Nanobody design against a Turicibacter conserved domain protein

Target, a conserved domain protein from Turicibacter (possibly one domain of it): MSVVEIHMELTNKQYALQDHLFELQHEMDLVEKNIEAHEQDPFISEEQVQSLYRHLWSLQADFNESKKELETVKKRLSELVEIVGGIMSSDF

Starting nanobody, numbered sequentially along the chain: QLQLVESGGGLVQAGGSMRLSCAASRNLRKYFVGWHRQAPGKQRELVAKIFRTLTDYADSVKGRFTISRDNTKNTVYLQMNSLKVEDTAVYYCAAEILGETELYWGQGTQVTVSS

Predicted complex (target, then binder):
Amino acid sequence: MSVVEIHMELTNKQYALQDHLFELQHEMDLVEKNIEAHEQDPFISEEQVQSLYRHLWSLQADFNESKKELETVKKRLSELVEIVGGIMSSDF
Amino acid sequence: QLQLVESGGGLVQAGGSMRLSCAASRNLRKYFVGWHRQAPGKQRELVAKIFRTLTDYADSVKGRFTISRDNTKNTVYLQMNSLKVEDTAVYYCAAEILGETELYWGQGTQVTVSS
């Protein structure tokens, strides 16, 4: 795989991860609003509320993993730029 | 911003019990709160985590440690029973707010288990 192809693949992955993080944040906000509405409802079971908590826990876990993956992709892109720049500098 | 202060550590004999406290400067309702530990020469590891009423534990402490919280005191506890020498470590309280990855850390409390 060429340097140009690697750069394109990492750039597309960066955009996909950024979109996913935005979607996760939106979903977490919606679930939290749902929890707040249901916690005031005397007819809502404890298990229904705990199911929403488990959903938030799962969303947060995905958010943390996706953010870690995004930071790895950003680091690889930065290293790729440095490698190309280092090759150009060594000809001088 | 969020301040965490651990207390309750000290010296205990193997087989003994100890309770750690993590007092927070604000309400922890939106936070995932965890106890981590770091033994000499080892990497810091997550031991127990709590969010609202949900809990999870590392395999090495399941059945011996219990994490709990008192929302009226903004405090999270770690009850440690059947302590072993390998539980000797500095224990840290850490918290992250829903939707962020940054951890806020306390300064730690030493737990030493003697044989």
């Amino acid at each position: 795989m060429s340097v140009v192809e690697i750069h394109m693949e990492l750039t597309n992955k960066q955009y996909a991860l950024q979109d996913h993080l935005f979607e996760l944040q939106h979903e977490m906000d919606l679930v939290e609003k749902n929890i707040e509405a249901h916690e005031q409802d005397p007819f809502i079971s404890e298990e229904q509320v705990q199911s929403l908590y488990r959903h938030l826990w799962s969303l947060q876990a995905d958010f943390n993993e996706s953010k870690k993956e995004l930071e790895t992709v950003k680091k690889r892109l930065s290293e790729l730029v440095e490698i190309v720049g280092g090759i150009m500098s060594s000809d001088f | 911003q969020l301040q965490l202060v651990e207390s309750g550590g000290g010296l205990v004999q193997a087989g003994g019990s100890m309770r750690l406290s993590c007092a927070a400067s604000r309400n922890l309702r939106k936070y995932f709160v965890g106890w981590h530990r770091q033994a000499p020469g080892k990497q810091r590891e997550l031991v127990a985590k709590i969010f609202r009423t949900l809990t999870d534990y590392a395999d090495s402490v399941k059945g011996r440690f219990t994490i709990s919280r008192d929302n009226t005191k903004n405090t999270v506890y770690l009850q440690m029973n059947s302590l072993k020498v390998e539980d000797t470590a500095v224990y840290y309280c850490a918290a992250e707010i829903l939707g962020e990855t940054e951890l806020y850390w306390g300064q730690g409390t030493q737990v030493t288990v003697s044989s």

All structures and mutation effects described here come from computational prediction, not measurement.

Variant 1. T55->I, in CDR2, greatly reduces predicted binding relative to the starting nanobody, which remains the parent sequence. The threonine only grazes target W57, yet with isoleucine the nanobody can no longer be placed reliably on the target. So slight a contact does not explain the loss; the threonine may instead help CDR2 hold its shape.

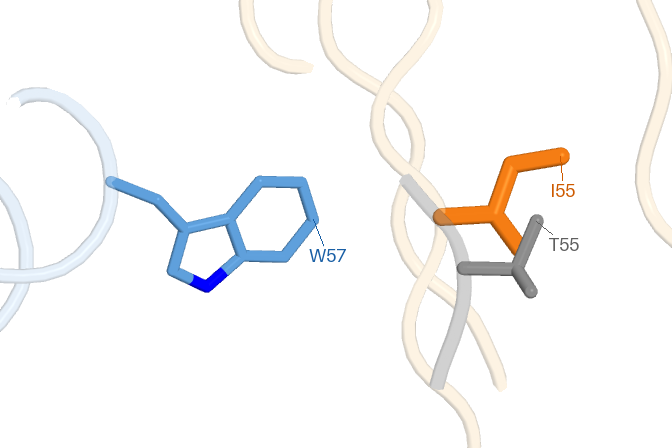
T55->I beside target W57, with the old side chain in gray, the new one in orange and the target in blue. Dashes in these pictures mark polar contacts in a single prediction; some don't hold up in repeat predictions, and the text doesn't count them.

Variant 2. With G99->D, in CDR3, predicted binding is sharply reduced. The glycine makes a backbone hydrogen bond to target Q60, whereas the aspartate variant has no dependable binding geometry. One possible reason is charge, since this face of the target carries several acidic residues that could repel another carboxylate.

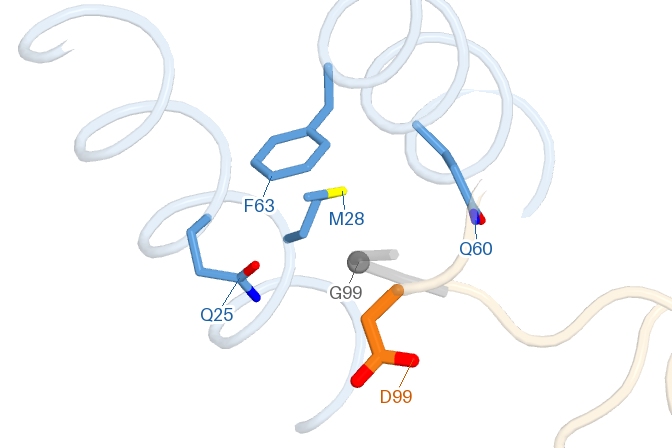
G99->D with target Q25, M28, Q60 and F63.

Variant 3. F51->L, in CDR2, reduces predicted binding by a large margin. The phenylalanine rests against target Y53, L56 and W57, a hydrophobic patch on a helix, and no convincing complex emerges with leucine. Leucine is also hydrophobic, so the patch probably needs the size and flat face of the ring.

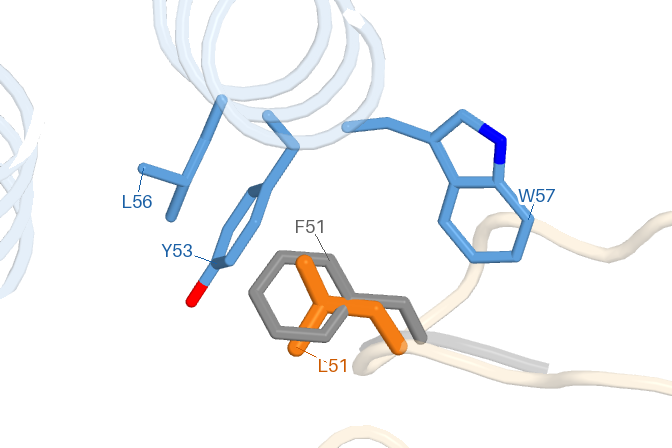
F51->L with target Y53, L56 and W57.

Variant 4. G99->T leaves predicted binding much reduced. Where glycine hydrogen-bonds through its backbone to target Q60, the threonine variant is placed too uncertainly for contacts to be assigned. A side chain that branches so close to the backbone may distort the loop while being too short to find new partners.

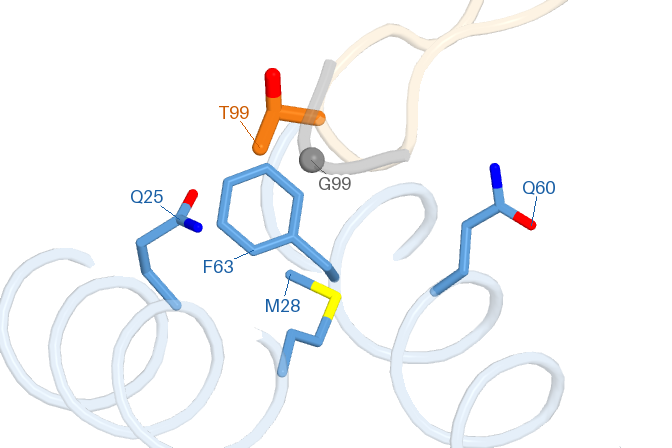
G99->T alongside target Q25, M28, Q60 and F63.

Variant 5. After R52->L, in CDR2, predicted binding is greatly reduced. In the parent sequence the arginine lies against target Y53, and with leucine the nanobody has no well-defined position. Leucine could in principle touch a tyrosine too, which suggests that arginine's length or positive charge matters near this acidic surface.

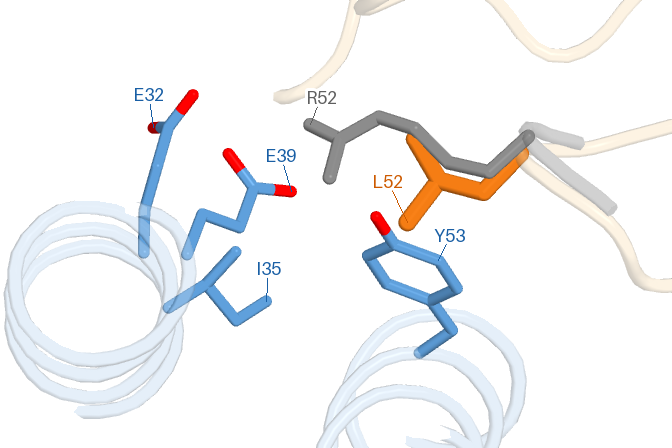
R52->L, laid onto the pose of the parent sequence, with target E32, I35, E39 and Y53.

Variant 6. G99->K improves predicted binding and is carried into the parent sequence. The backbone hydrogen bond to target Q60 survives, and the new side chain runs along target Q25 and M28 and forms salt bridges with target D29 and E32. Binder L98 also gains contact with target E32. Lysine seems to suit the site because its flexible hydrocarbon stem can lie on the helix while its amine reaches the carboxylates.

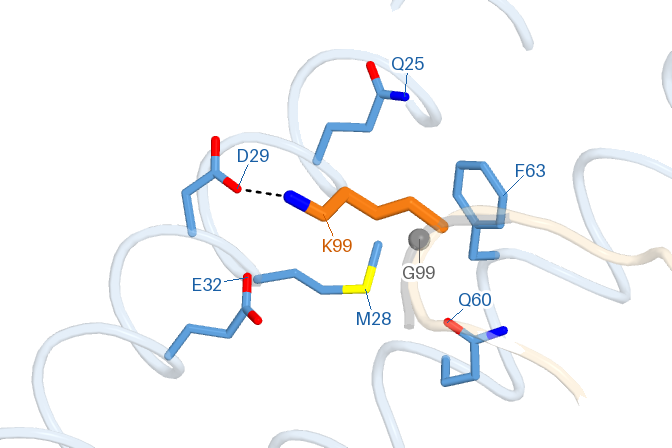
G99->K with target Q25, M28, D29, E32, Q60 and F63.

Variant 7. With L98->I, in CDR3, predicted binding is essentially unchanged, and leucine stays. Leucine touches target E32, L56 and Q60, while isoleucine keeps E32 and L56 but not Q60. The position apparently accepts either branching pattern in an aliphatic side chain of this size.

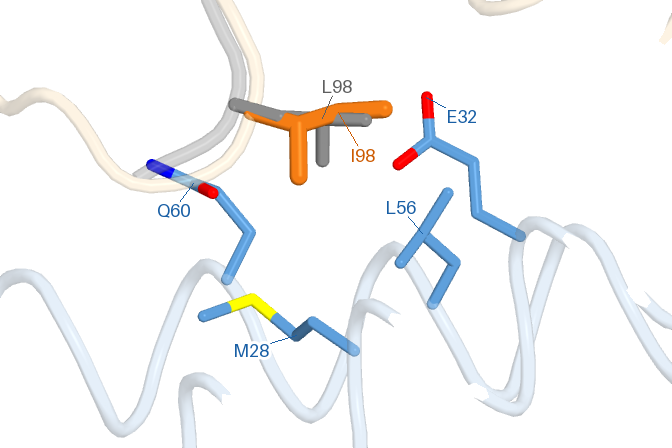
L98->I among target M28, E32, L56 and Q60.

Variant 8. R29->G, in CDR1, reduces predicted binding and is dropped. The arginine forms a salt bridge with target E39, whereas glycine makes no lasting contact. Binder R52 loses its own salt bridge to target E39 as well, so the cost plausibly comes from weaker charge pairing across both loops, perhaps with added flexibility in CDR1.

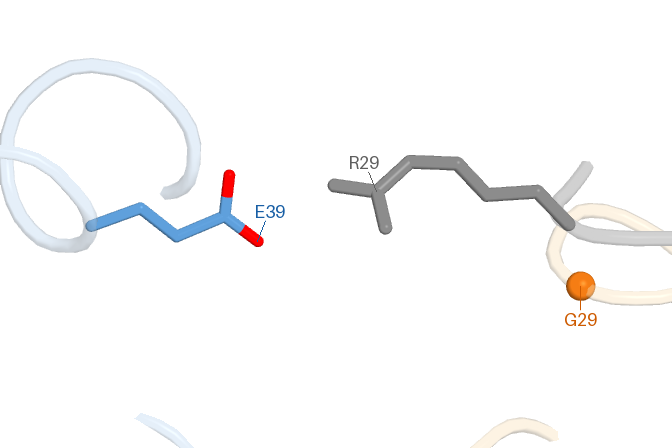
R29->G beside target E39.

Variant 9. T53->S, in CDR2, leaves predicted binding about the same, so the parent sequence keeps threonine. Threonine hydrogen-bonds to target E46 and Q50, and serine, which retains the hydroxyl, bonds to Q50 alone. Neither the methyl group nor the bond to target E46 appears to contribute much.

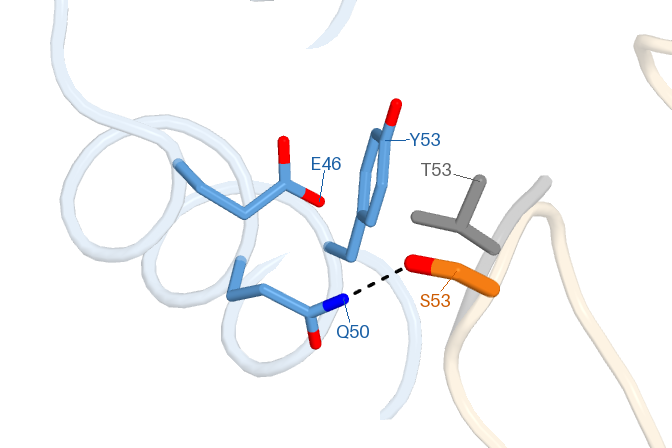
T53->S with target E46, Q50 and Y53.

Variant 10. With E96->Q, in CDR3, predicted binding is improved, and the parent sequence becomes E96->Q + G99->K. Glutamate hydrogen-bonds to target Q60 and N64. Glutamine keeps only the N64 bond, and binder L98 loses its contact with target Q60, so the contacts do not account for the gain. A likely contribution is the removal of a negative charge facing an acidic target, with little change in side-chain shape.

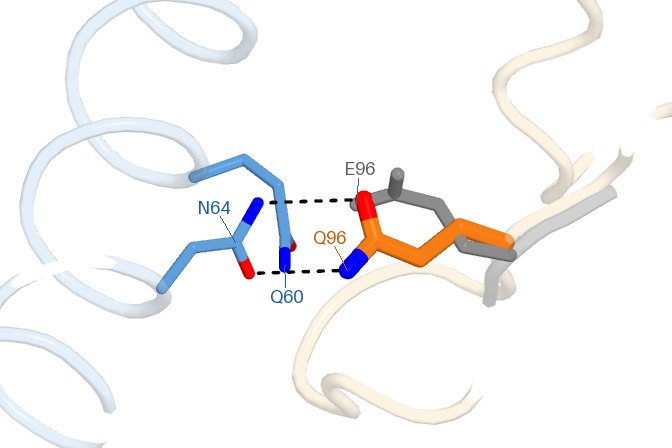
E96->Q with target Q60 and N64.

Variant 11. T53->S, now made on the updated parent sequence, again leaves predicted binding effectively unchanged and is not adopted. Both side chains hydrogen-bond to target Q50, consistent with either small hydroxyl-bearing residue being sufficient here.

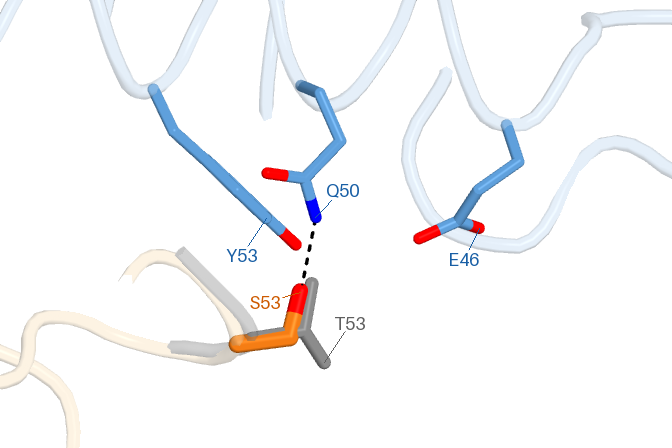
T53->S near target E46, Q50 and Y53.

Variant 12. I97->T, in CDR3, strongly reduces predicted binding and is discarded. Both isoleucine and threonine make only glancing contact with target Q60, but in the variant binder K99 loses its salt bridge to target E32. The effect may be indirect, through the way CDR3 presents that lysine, although this one lost contact may not explain so large a drop.

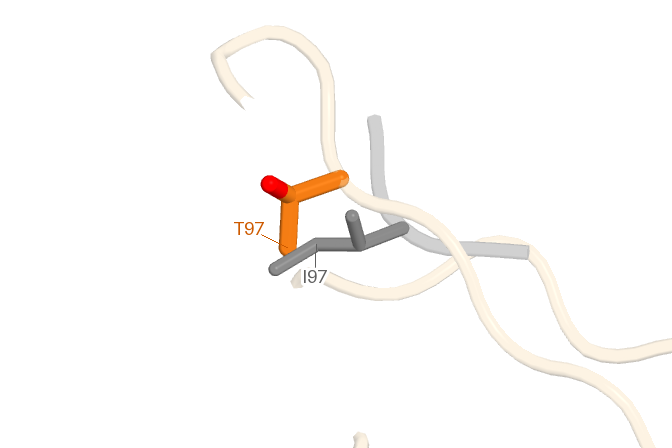
I97->T, with no target residue close enough to be drawn.

Variant 13. I97->K improves predicted binding, making the parent sequence E96->Q + I97->K + G99->K. Lysine, like isoleucine, only brushes target Q60, so no new contact explains the result. Longer-range attraction to the acidic target is a reasonable inference. Lysine's long stem may also preserve some support for the loop that the short, polar threonine cannot give.

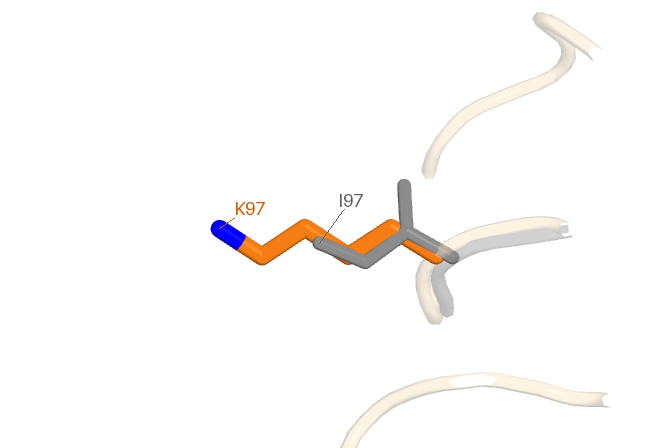
I97->K, with no target residue near enough to appear.

Variant 14. With T53->W, predicted binding is reduced, and threonine is retained. The hydrogen bond to target Q50 gives way to a ring lying against target V49, Q50 and Y53, and binder R52 gains a hydrogen bond to target Y53. However, binder R29 and R52 both lose salt bridges to target E36. The bulky ring may shift the neighboring loops, giving up charge pairs that are worth more than the added packing.

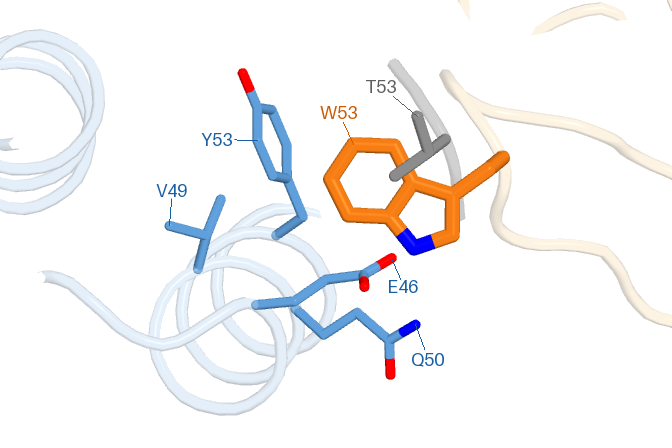
T53->W with target E46, V49, Q50 and Y53.

Variant 15. K99->G, a return to the starting residue, reduces predicted binding, so lysine stays. The backbone hydrogen bond to target Q60 persists, but the contacts with target Q25 and M28 and the salt bridges to D29 and E32 disappear. This suggests that the lysine side chain still matters after the mutations at binder positions 96 and 97.

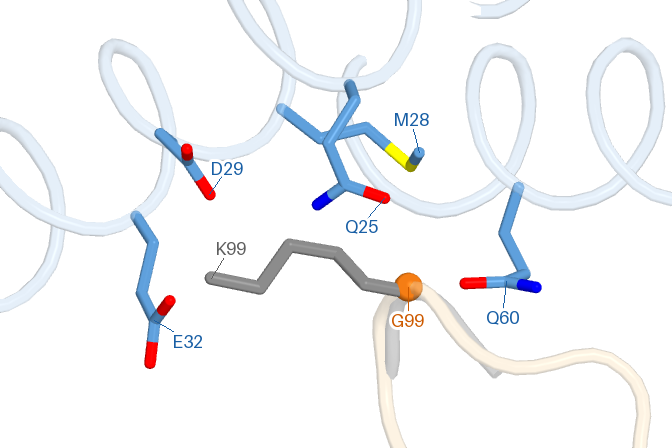
K99->G with target Q25, M28, D29, E32 and Q60.

Variant 16. After K99->W, predicted binding is reduced and the parent sequence stands. Tryptophan covers target Q25, M28 and D29, hydrogen-bonds to E32 and keeps the backbone bond to Q60, while binder L98 gains contact with target M28. The salt bridges to target D29 and E32 are gone. There is evidently room for a large residue, but neutral contacts seem not to replace the charge.

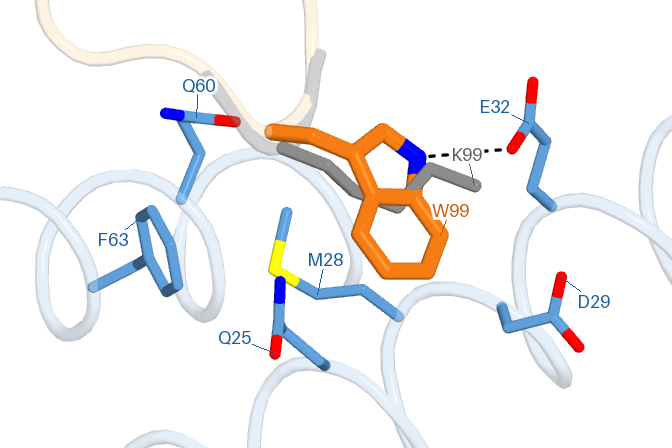
K99->W among target Q25, M28, D29, E32, Q60 and F63.

Variant 17. F32->N, in CDR1, reduces predicted binding and is not kept. Phenylalanine sits against target W57 and Q60, whereas asparagine offers a hydrogen bond to W57. Elsewhere, binder T53 gains a hydrogen bond to target E46 and a backbone one to Q50, and binder L98 loses touch with target E32. The new polar contacts apparently fail to make up for the aromatic surface lost beside target W57.

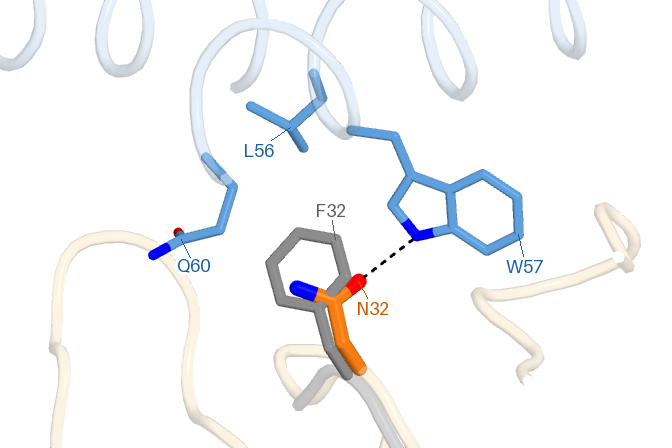
F32->N with target L56, W57 and Q60.

Variant 18. R29->K leaves predicted binding roughly unchanged, and arginine remains. Arginine forms salt bridges with target E36 and E39, while lysine pairs with E36 alone. Taken with the glycine result, this suggests that a long, positive side chain matters more here than its exact set of partners.

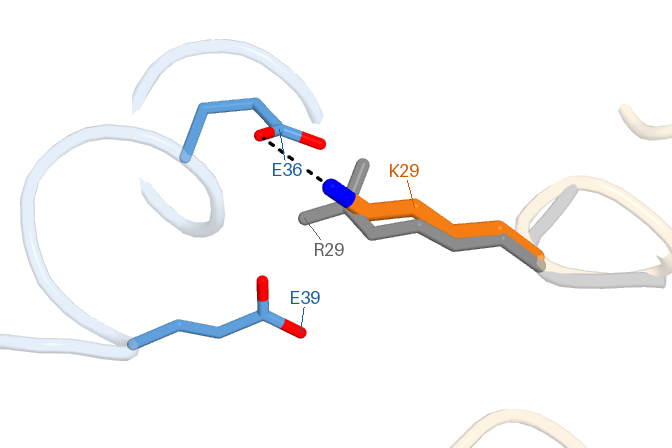
R29->K with target E36 and E39.

The best design overall is variant 13, which carries E96->Q + I97->K + G99->K, all in CDR3. Its predicted binding is greatly improved over the starting nanobody, and its interface is modelled with moderate confidence.

Final sequence: QLQLVESGGGLVQAGGSMRLSCAASRNLRKYFVGWHRQAPGKQRELVAKIFRTLTDYADSVKGRFTISRDNTKNTVYLQMNSLKVEDTAVYYCAAQKLKETELYWGQGTQVTVSS

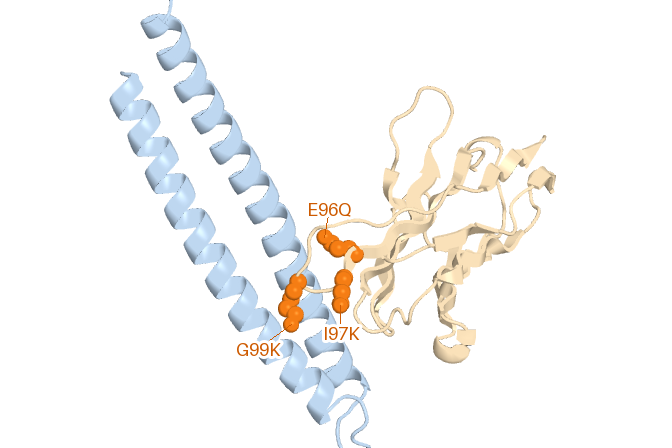
The whole final complex, with the target in pale blue, the binder in pale orange and the side chains from E96->Q + I97->K + G99->K as orange spheres.

The predictions favor a binder that brings positive charge to the target's acidic residues. In the final model, binder K99 pairs with target D29 and E32, binder K30 with target E32, and binder R29 and R52 with target E36 and E39. Lysine is the best residue tried at position 99, and either arginine or lysine serves at 29. The preference for glutamine over glutamate at 96, facing target N64, and for lysine at 97 fits the same trend, although neither adds a contact.

They also favor aromatic rings against the hydrophobic patch, with binder F51 on target Y53, L56 and W57, and binder F32 on target W57 and Q60. Nearby, binder position 98 takes leucine or isoleucine, and position 53 takes threonine or serine for a hydrogen bond to target Q50. Binder K49, L54, E100 and T101 also contact the target, but their preferences are untested.

The mutations to avoid, by these predictions, are those that remove the binder's positive charge at 29, 52 or 99, replace its rings at 32 or 51 with smaller side chains, or put a bulky ring at 53. Aspartate and threonine at 99 are especially costly. So are T55->I and I97->T, even though those positions hardly meet the target.